User: What surface does this nanobody cover on its target, prefoldin subunit 2 from Fungi incertae sedis?

The target: MSSSSGSTSKAAAASSARPSDQELTQTYNTMKSELSQLAQKIGELETEADEHTLVIDTLTPLDPDRKCFRLVGGVLVERTVKEVLPALKTNQEGIKTVTLQLVQKYKSKEDEFNAFQRKYNIQVRQ

The starting nanobody: QVQLQESGGGLVQAGGSLRLSCAASGSISSFSTVGWYRQAPGKLRELVAAIYRGGTTWYADSVKGRFTISRDNAKNTVYLQMNSLKAEDTAVYYCNAYRLSGDGFYDYWGQGTQVTVSS

Predicted structure:
């Protein structure tokens, strides 16, 4: 699983006393930015999964021996539908798996953000 | 067209590390997915790790925590850092990249690089 933020020693310091308004604002903006980045990654993966679905649905009813283009070792090599569909399906399954993991991470971070706002009575003004 | 060339394979003792490289002759930032597959003798080729557009990664359960995929768009190169290698990691490793387009699919494969893990 790729990257998590470095969120180690500063969290412990925050639990001992009420942080300054500047520290609270900084933490708020960091958490909000993390949620936004997760949402963007989820959206990108959902789009990529949809692209796979479109291609898979297009190829599935075709003759399994129908050719698709593929370059191997600098030689143009035609591949058939039956050769490419399994790889596309495997990668789509991978994308969907990672998307679900990110959705779970988003929900956990959202709960953490909401708890932070309640703990310090954070109010957002325009 | 894009050509892919793997390097960095070889013989390594169990517990050791290797870093595989996959150099592309064109921009890798345009691909939908770039990944590493492996094939051991008598086994089906399996996806080991992938990087999707946007940089999110995926790993097979058998390599999670030990392997790390990364890319360097400026060098058009994809890497697989393999740590804590085991005998069962012995295989030919292939780099793959693909782009989905219209009613078709274009993908590129390297020639493969052998990784052998000895006890």
């Amino acid at each position: 699983m790729s990257s998590s933020s470095g969120s180690t020693s500063k969290a412990a310091a925050a639990s001992s006393a009420r942080p300054s308004d500047q520290e609270l604002t900084q933490t708020y903006n960091t958490m909000k930015s993390e949620l936004s980045q997760l949402a963007q990654k989820i959206g990108e993966l959902e789009t990529e999964a949809d692209e796979h679905t479109l291609v898979i649905d297009t190829l599935t009813p075709l003759d399994p021996d129908r050719k698709c283009f593929r370059l191997v070792g600098g030689v143009l090599v035609e591949r058939t539908v039956k050769e490419v569909l399994p790889a596309l399906k495997t990668n789509q399954e991978g994308i969907k798996t990672v998307t679900l993991q990110l959705v779970q991470k988003y929900k956990s971070k959202e709960d953490e953000f909401n708890a932070f706002q309640r703990k310090y009575n954070i109010q957002v003004r325009q | 067209q894009v050509q892919l060339q793997e390097s960095g394979g070889g013989l390594v003792q169990a517990g050791g590390s290797l870093r595989l490289s996959c150099a592309a002759s064109g921009s890798i930032s345009s691909f939908s997915t770039v990944g590493w597959y492996r094939q051991a003798p008598g086994k089906l080729r399996e996806l080991v790790a992938a990087i999707y557009r946007g940089g999110t990664t995926w790993y097979a359960d058998s390599v999670k925590g030990r392997f790390t995929i990364s890319r360097d768009n400026a060098k058009n190169t994809v890497y697989l850092q393999m740590n804590s290698l085991k005998a069962e990691d012995t295989a030919v490793y292939y780099c793959n990249a693909y782009r989905l387009s219209g009613d078709g699919f274009y993908d590129y494969w390297g020639q493969g690089t052998q990784v052998t893990v000895s006890s």

Model: The site is mostly helical, with a short stretch of strand and loop. All structures and binding effects here are computed, not measured, and may be mistaken. Residues are numbered sequentially along each chain, without an antibody scheme.

User: Taking the starting nanobody as the template, is binding predicted to survive Asp107Tyr in CDR3 intact?

Model: No, it is predicted to weaken. An acid becomes an aromatic ring, but neither version docks reliably, so contacts cannot explain the loss.

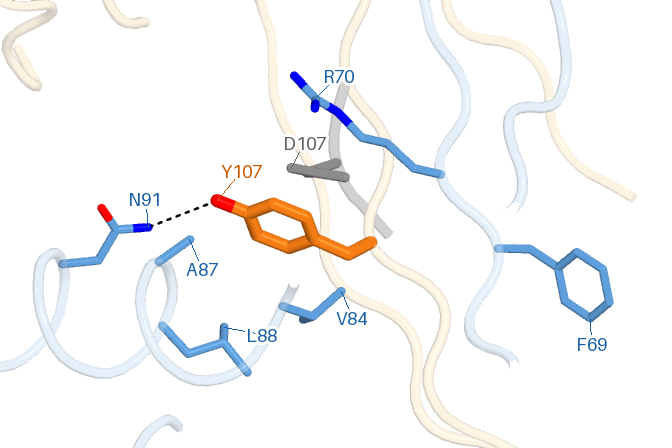
Asp107Tyr near target Phe69, Arg70 and Val84, with the old side chain gray, the new one orange and target residues blue. Each close-up shows one of several predicted models, with close polar atoms joined by dashes; a bond that most other predictions lack is treated as absent in the text.

User: Does Tyr108His, next door, hurt predicted binding?

Model: No, modelled binding is essentially unchanged. The ring becomes smaller and more polar, and the nanobody's placement remains uncertain. The template keeps its tyrosine.

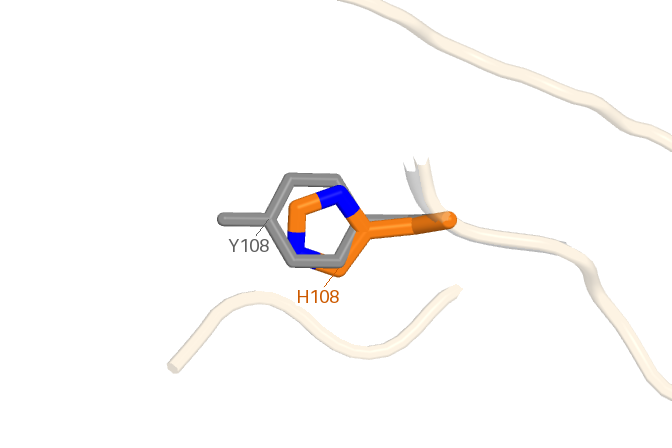
Tyr108His, with no target residue close enough to draw.

User: How does predicted affinity change with Tyr98Leu in CDR3?

Model: Predicted affinity falls. Leucine gives up both ring and hydroxyl, but without a trustworthy placement for either version, the cause is unclear.

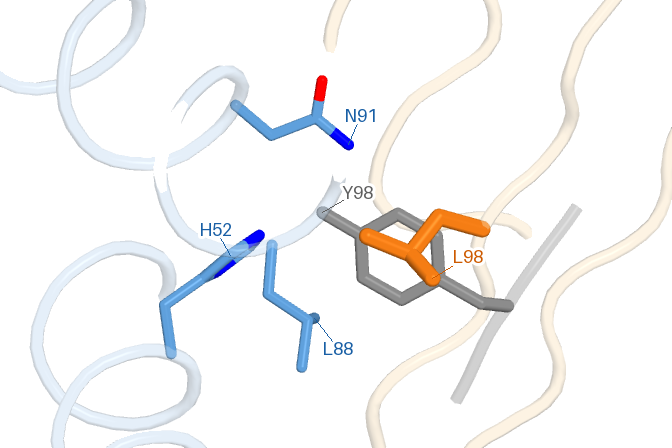
Tyr98Leu near target His52, Leu88 and Asn91.

User: If Ser32His in CDR1 were built, would it beat the template?

Model: Probably not; it is predicted to fall short. Histidine is much bulkier than serine, though no dependable contacts show whether that matters.

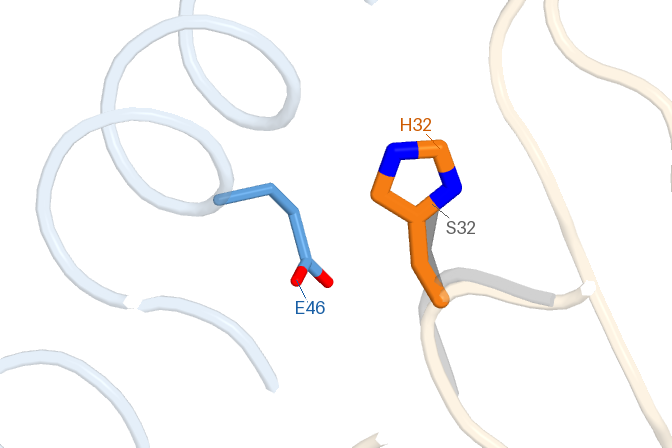
Ser32His near target Glu46.

User: Does Thr56Val in CDR2 sacrifice predicted binding strength?

Model: No, predicted strength improves greatly. The nanobody now docks convincingly, with Val56 against the target's Lys41, Leu45, Val98 and Leu102. Valine resembles threonine with a methyl replacing the hydroxyl, which probably suits this largely greasy patch. This candidate becomes the template.

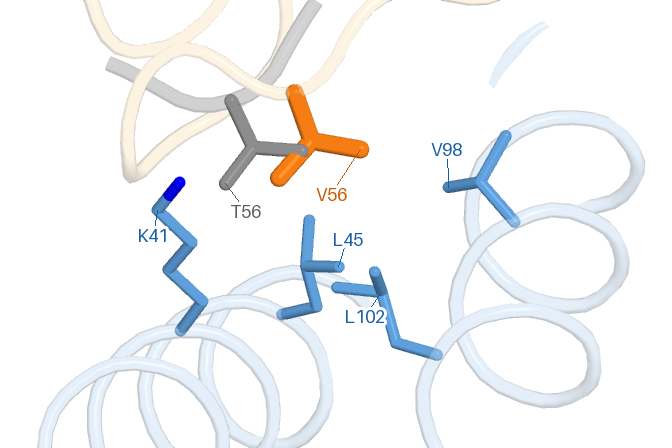
Thr56Val with target Lys41, Leu45, Val98 and Leu102.

User: Is complex formation favoured or disfavoured by Arg53Asn in CDR2?

Model: Strongly disfavoured, in the prediction. Arg53 lies against the target's Glu44 and Glu48, has a backbone hydrogen bond with Glu48 and forms a salt bridge with Glu51. With the short, neutral asparagine, no reliable placement remains, suggesting that this template leans on those acidic contacts.

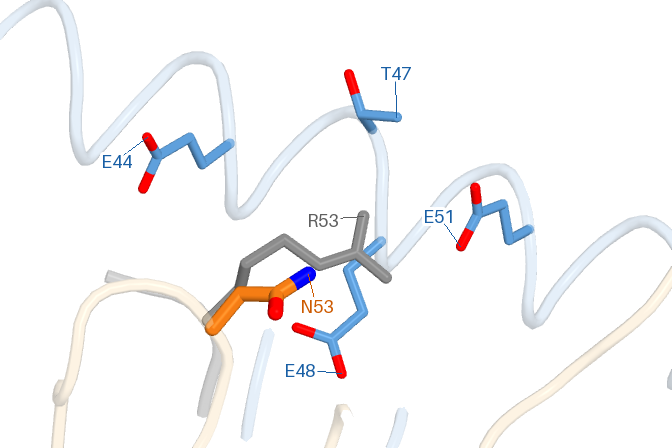
Arg53Asn with target Glu44, Glu48 and Glu51.

User: Does modelled binding survive Tyr52Leu in CDR2 intact?

Model: No, it is predicted to weaken. Tyr52 hydrogen-bonds to the target's Asn91, including its backbone, and rests against Asn91, Gly94 and Ile95. Leucine's side chain cannot hydrogen-bond, and the nanobody docks differently, bringing it against the target's Lys96 and Leu100.

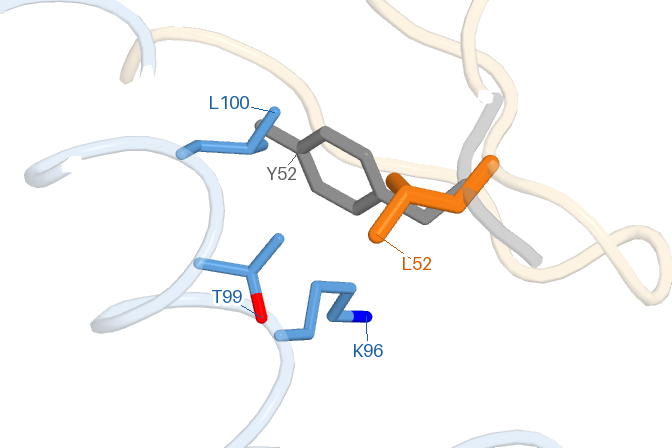
Tyr52Leu with target Lys96, Thr99 and Leu100.

User: Does the binder's Leu100Ile, in CDR3, hurt?

Model: No, predicted binding is essentially unchanged. Both side chains sit against the target's Glu51, His52 and Val55, so this spot seems to accept either branching pattern. The template keeps leucine.

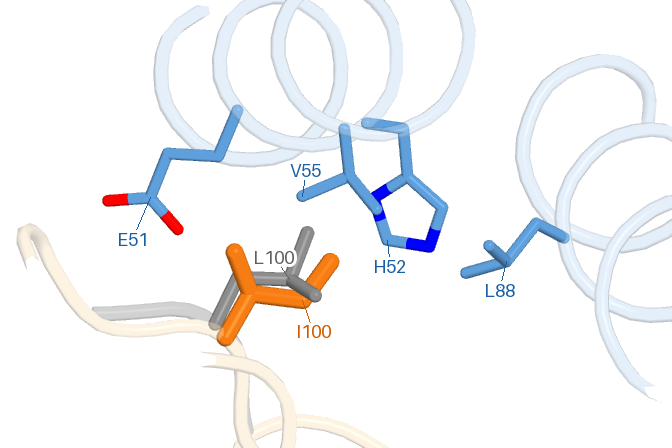
Leu100Ile with target Glu51, His52, Val55 and Leu88.

User: And what does Leu100Arg do to predicted affinity?

Model: Predicted affinity falls sharply. Leucine's contacts with the target's Glu51, His52 and Val55 give way to an uncertain placement. Despite the nearby glutamate, this position appears to prefer a compact hydrophobic group to a long, charged one.

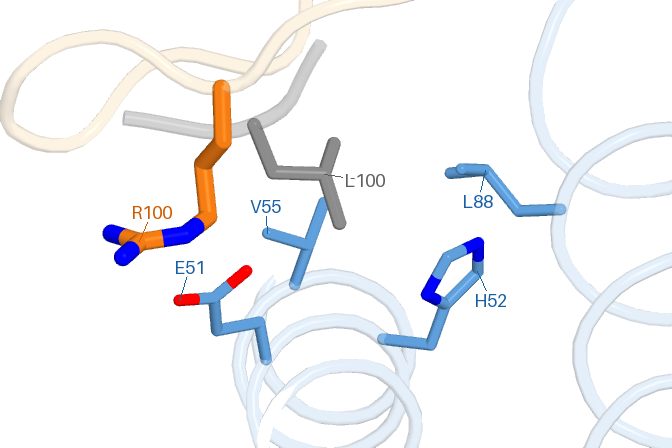
Leu100Arg with target Glu51, His52, Val55 and Leu88.

User: Would a Tyr52Asn candidate beat the template?

Model: Probably not; they are predicted to be even. The nanobody docks differently, trading tyrosine's contacts with the target's Asn91, Gly94 and Ile95 for a light brush with Ala49 and Lys96. The contacts don't explain why asparagine holds level when leucine does not. Tyr52 stays.

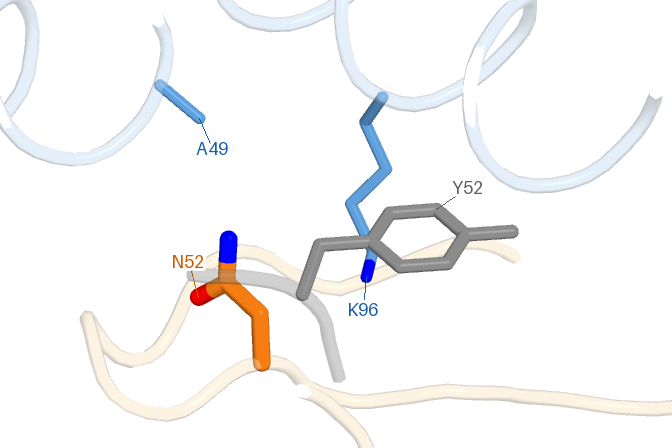
Tyr52Asn with target Ala49 and Lys96.

User: Does Arg53Asn/Tyr98Phe sacrifice predicted strength?

Model: No, predicted strength improves greatly, and this becomes the template. Asn53 only grazes the target's Leu45 and Glu48, giving up arginine's salt bridge. Tyr98 hydrogen-bonds to the target's His52 and Asn91; Phe98 loses those bonds and nestles against Ala87, Leu88 and Asn91.

The nanobody shifts too. Its Thr33 switches its hydrogen bond from the target's Glu48 to Asn91, its Leu100 reaches Leu88, and its Phe105 reaches Ala87. Its Tyr37 and Leu47 lose contact with Asn91 and Thr90, respectively.

Since Arg53Asn alone does badly, Phe98 makes the difference when Asn53 is present, perhaps by allowing closer hydrophobic packing. Whether it would help alongside Arg53 is untested.

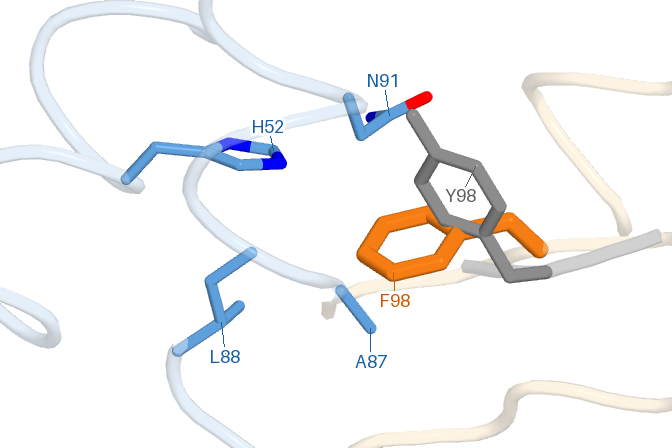
Tyr98Phe with target His52, Ala87, Leu88 and Asn91.

User: Is complex formation favoured or disfavoured by Ser32Thr/Tyr52Thr?

Model: The prediction strongly disfavours it. In the template, Ser32 hydrogen-bonds to the target's Glu48, and Tyr52 covers Gly94, Ile95 and Val98. The candidate has no convincing placement. Either the added methyl at 32 or the lost ring at 52 could be responsible.

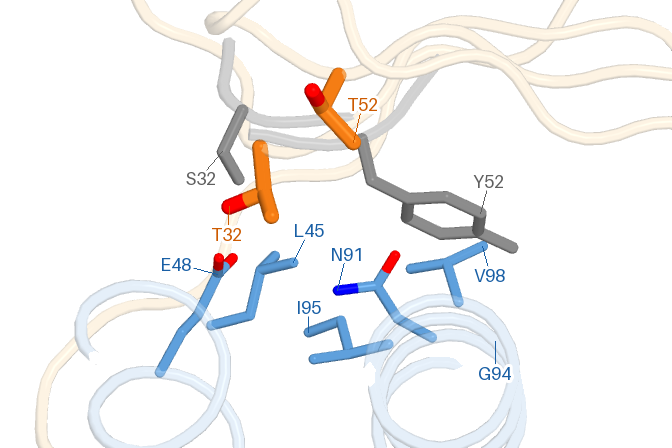
Ser32Thr/Tyr52Thr with target Glu48, Gly94, Ile95 and Val98.

User: Does predicted binding come through Phe98Ser/Tyr108Phe intact?

Model: No, it is predicted to weaken greatly. Ser98 hydrogen-bonds to the target's Asn91 but abandons the packing against Ala87 and Leu88. Phe108 makes firmer contact with the target's Val72 than tyrosine does, and the binder's Leu100 picks up Glu51. Losing the ring at 98 is the likelier cause, though the mutations are not separated.

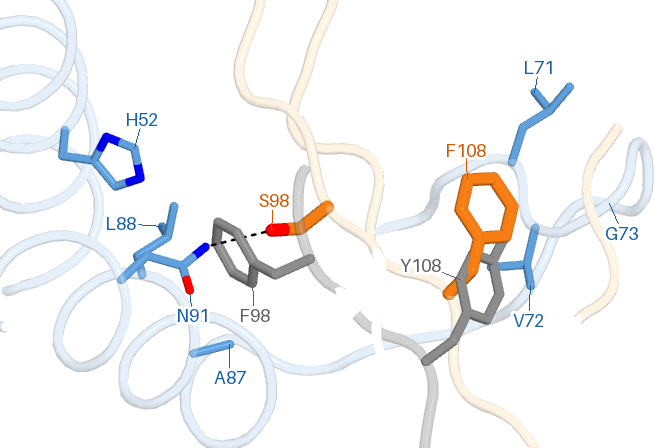
Phe98Ser/Tyr108Phe with target Val72, Ala87, Leu88 and Asn91.

User: Does Trp58Val in CDR2 hurt?

Model: Yes, it hurts predicted binding badly. Tryptophan presses against the target's Val98, whereas valine only skims Thr97 and Val98. The binder's Leu100 also loses the target's Val55. Hydrophobicity alone seems insufficient here; the large ring probably supplies the reach.

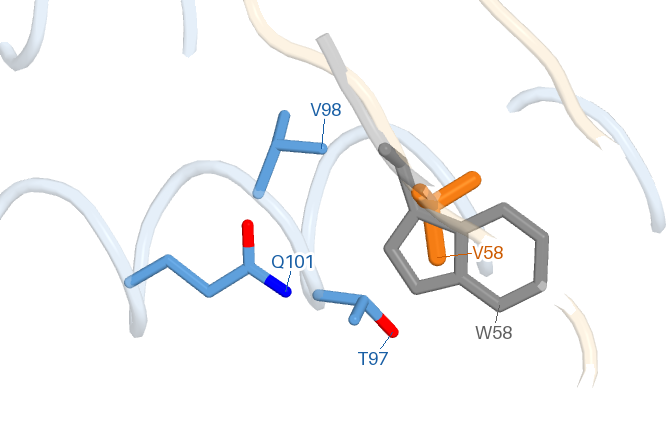
Trp58Val with target Thr97, Val98 and Gln101.

User: Describe the change in predicted affinity from Phe98Ala/Tyr108Arg.

Model: Predicted affinity drops steeply, and the docking becomes unreliable. Alanine removes the ring that meets the target's Ala87, Leu88 and Asn91, while arginine adds charge where tyrosine brushes Val72. This fits a need for bulk at 98, but either mutation may contribute.

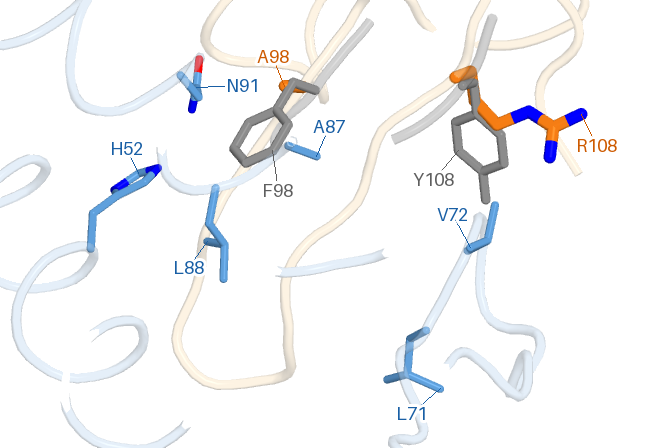
Phe98Ala/Tyr108Arg with target Val72, Ala87, Leu88 and Asn91.

User: If Tyr106Lys in CDR3 were built, would it outdo the template?

Model: Probably not; it is predicted to fall far short. Tyr106 makes only glancing contact with the target's Leu71, yet with lysine the nanobody has no dependable placement. That contact hardly explains such a loss. The ring might support the loop's shape, or positive charge might be unwelcome near the target's Arg70.

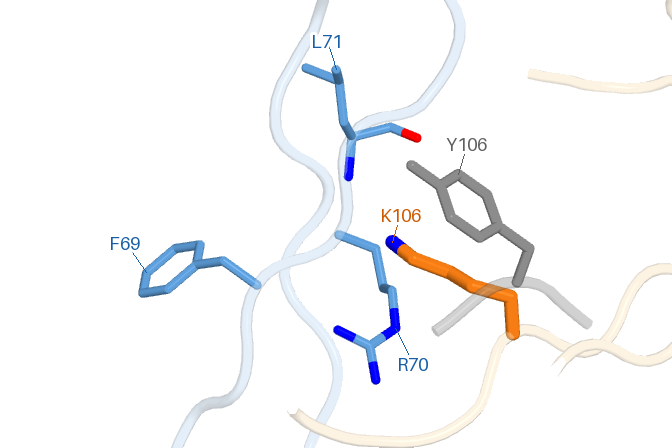
Tyr106Lys with target Phe69, Arg70 and Leu71.

User: Does Asn53Lys/Phe105Glu sacrifice modelled strength?

Model: Yes, a great deal of predicted strength is lost. Lys53 lies against the target's Glu48, which asparagine only grazes. Phe105 in CDR3 spans the target's Arg70, Val84, Ala87 and Leu88; glutamate keeps Arg70 and forms a salt bridge with Arg79, but leaves the hydrophobic residues. The binder's Phe98 gains the target's His52, and its Leu100 trades Val55 for Glu51. The salt bridge plausibly cannot repay the lost packing, although Lys53 may share the blame.

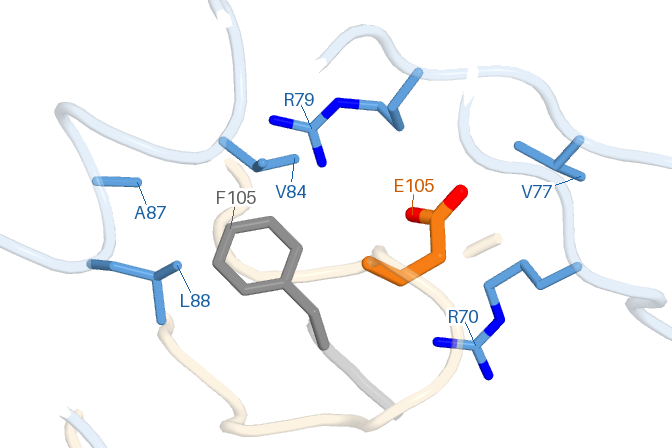
Phe105Glu with target Arg70, Arg79, Val84, Ala87 and Leu88.

User: Is complex formation favoured or disfavoured by Tyr52Trp/Val56Thr?

Model: Heavily disfavoured, as modelled. Tyr52 meets the target's Gly94, Ile95 and Val98, and Val56 meets Val98 and Leu102; the candidate loses any reliable placement. Restoring the hydroxyl at 56 reverses an earlier gain, but tryptophan might also crowd the helix.

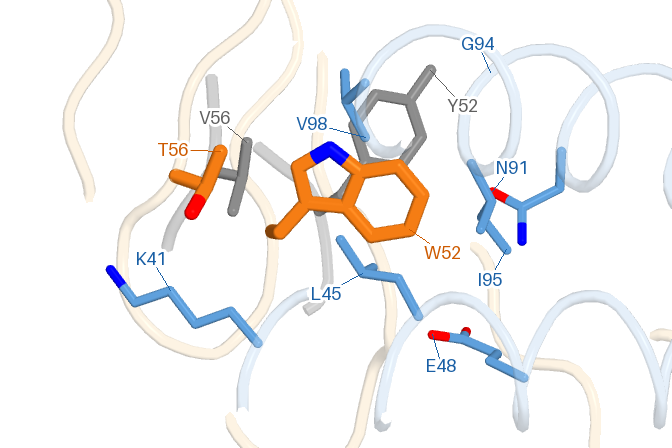
Tyr52Trp/Val56Thr with target Leu45, Gly94, Ile95 and Val98.

User: Which design comes out best overall?

Model: The one carrying Arg53Asn/Thr56Val/Tyr98Phe. It is predicted to bind far better than the start, with moderate confidence in the interface.

Its sequence: QVQLQESGGGLVQAGGSLRLSCAASGSISSFSTVGWYRQAPGKLRELVAAIYNGGVTWYADSVKGRFTISRDNAKNTVYLQMNSLKAEDTAVYYCNAFRLSGDGFYDYWGQGTQVTVSS

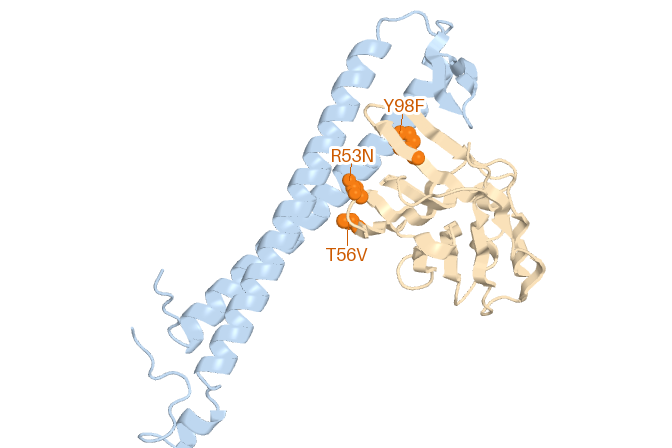
The whole final complex, target pale blue and binder pale orange, with side chains that differ from the start as orange spheres.

User: What does this target want from a binder?

Model: The predictions favour hydrophobic cover over two patches. On the target's Gly94, Ile95, Val98 and Leu102, CDR2 supplies Tyr52, a small nonpolar Val56 and a large Trp58. The evidence is clearest for the last two, since asparagine can match tyrosine at 52 in an earlier template by docking differently.

On the target's Val84, Ala87 and Leu88, CDR3 supplies the rings of Phe98 and Phe105, while the binder's Leu100 links Leu88 to His52 and Val55. Isoleucine serves equally at 100 in an earlier template. In CDR1, the small hydroxyl-bearing Ser32 and Thr33 hydrogen-bond to the target's Glu48 and Asn91. Asn53 is favoured only in company with Phe98.

The predictions argue against a hydroxyl at binder position 56, a small side chain at 58, arginine at 100 and lysine at 106. Less directly, because those mutations come in pairs, they discourage shrinking Phe98 or making 105 acidic. Candidates that trade aromatic packing on the Ala87 and Leu88 patch for a hydrogen bond or salt bridge are predicted to bind much more weakly.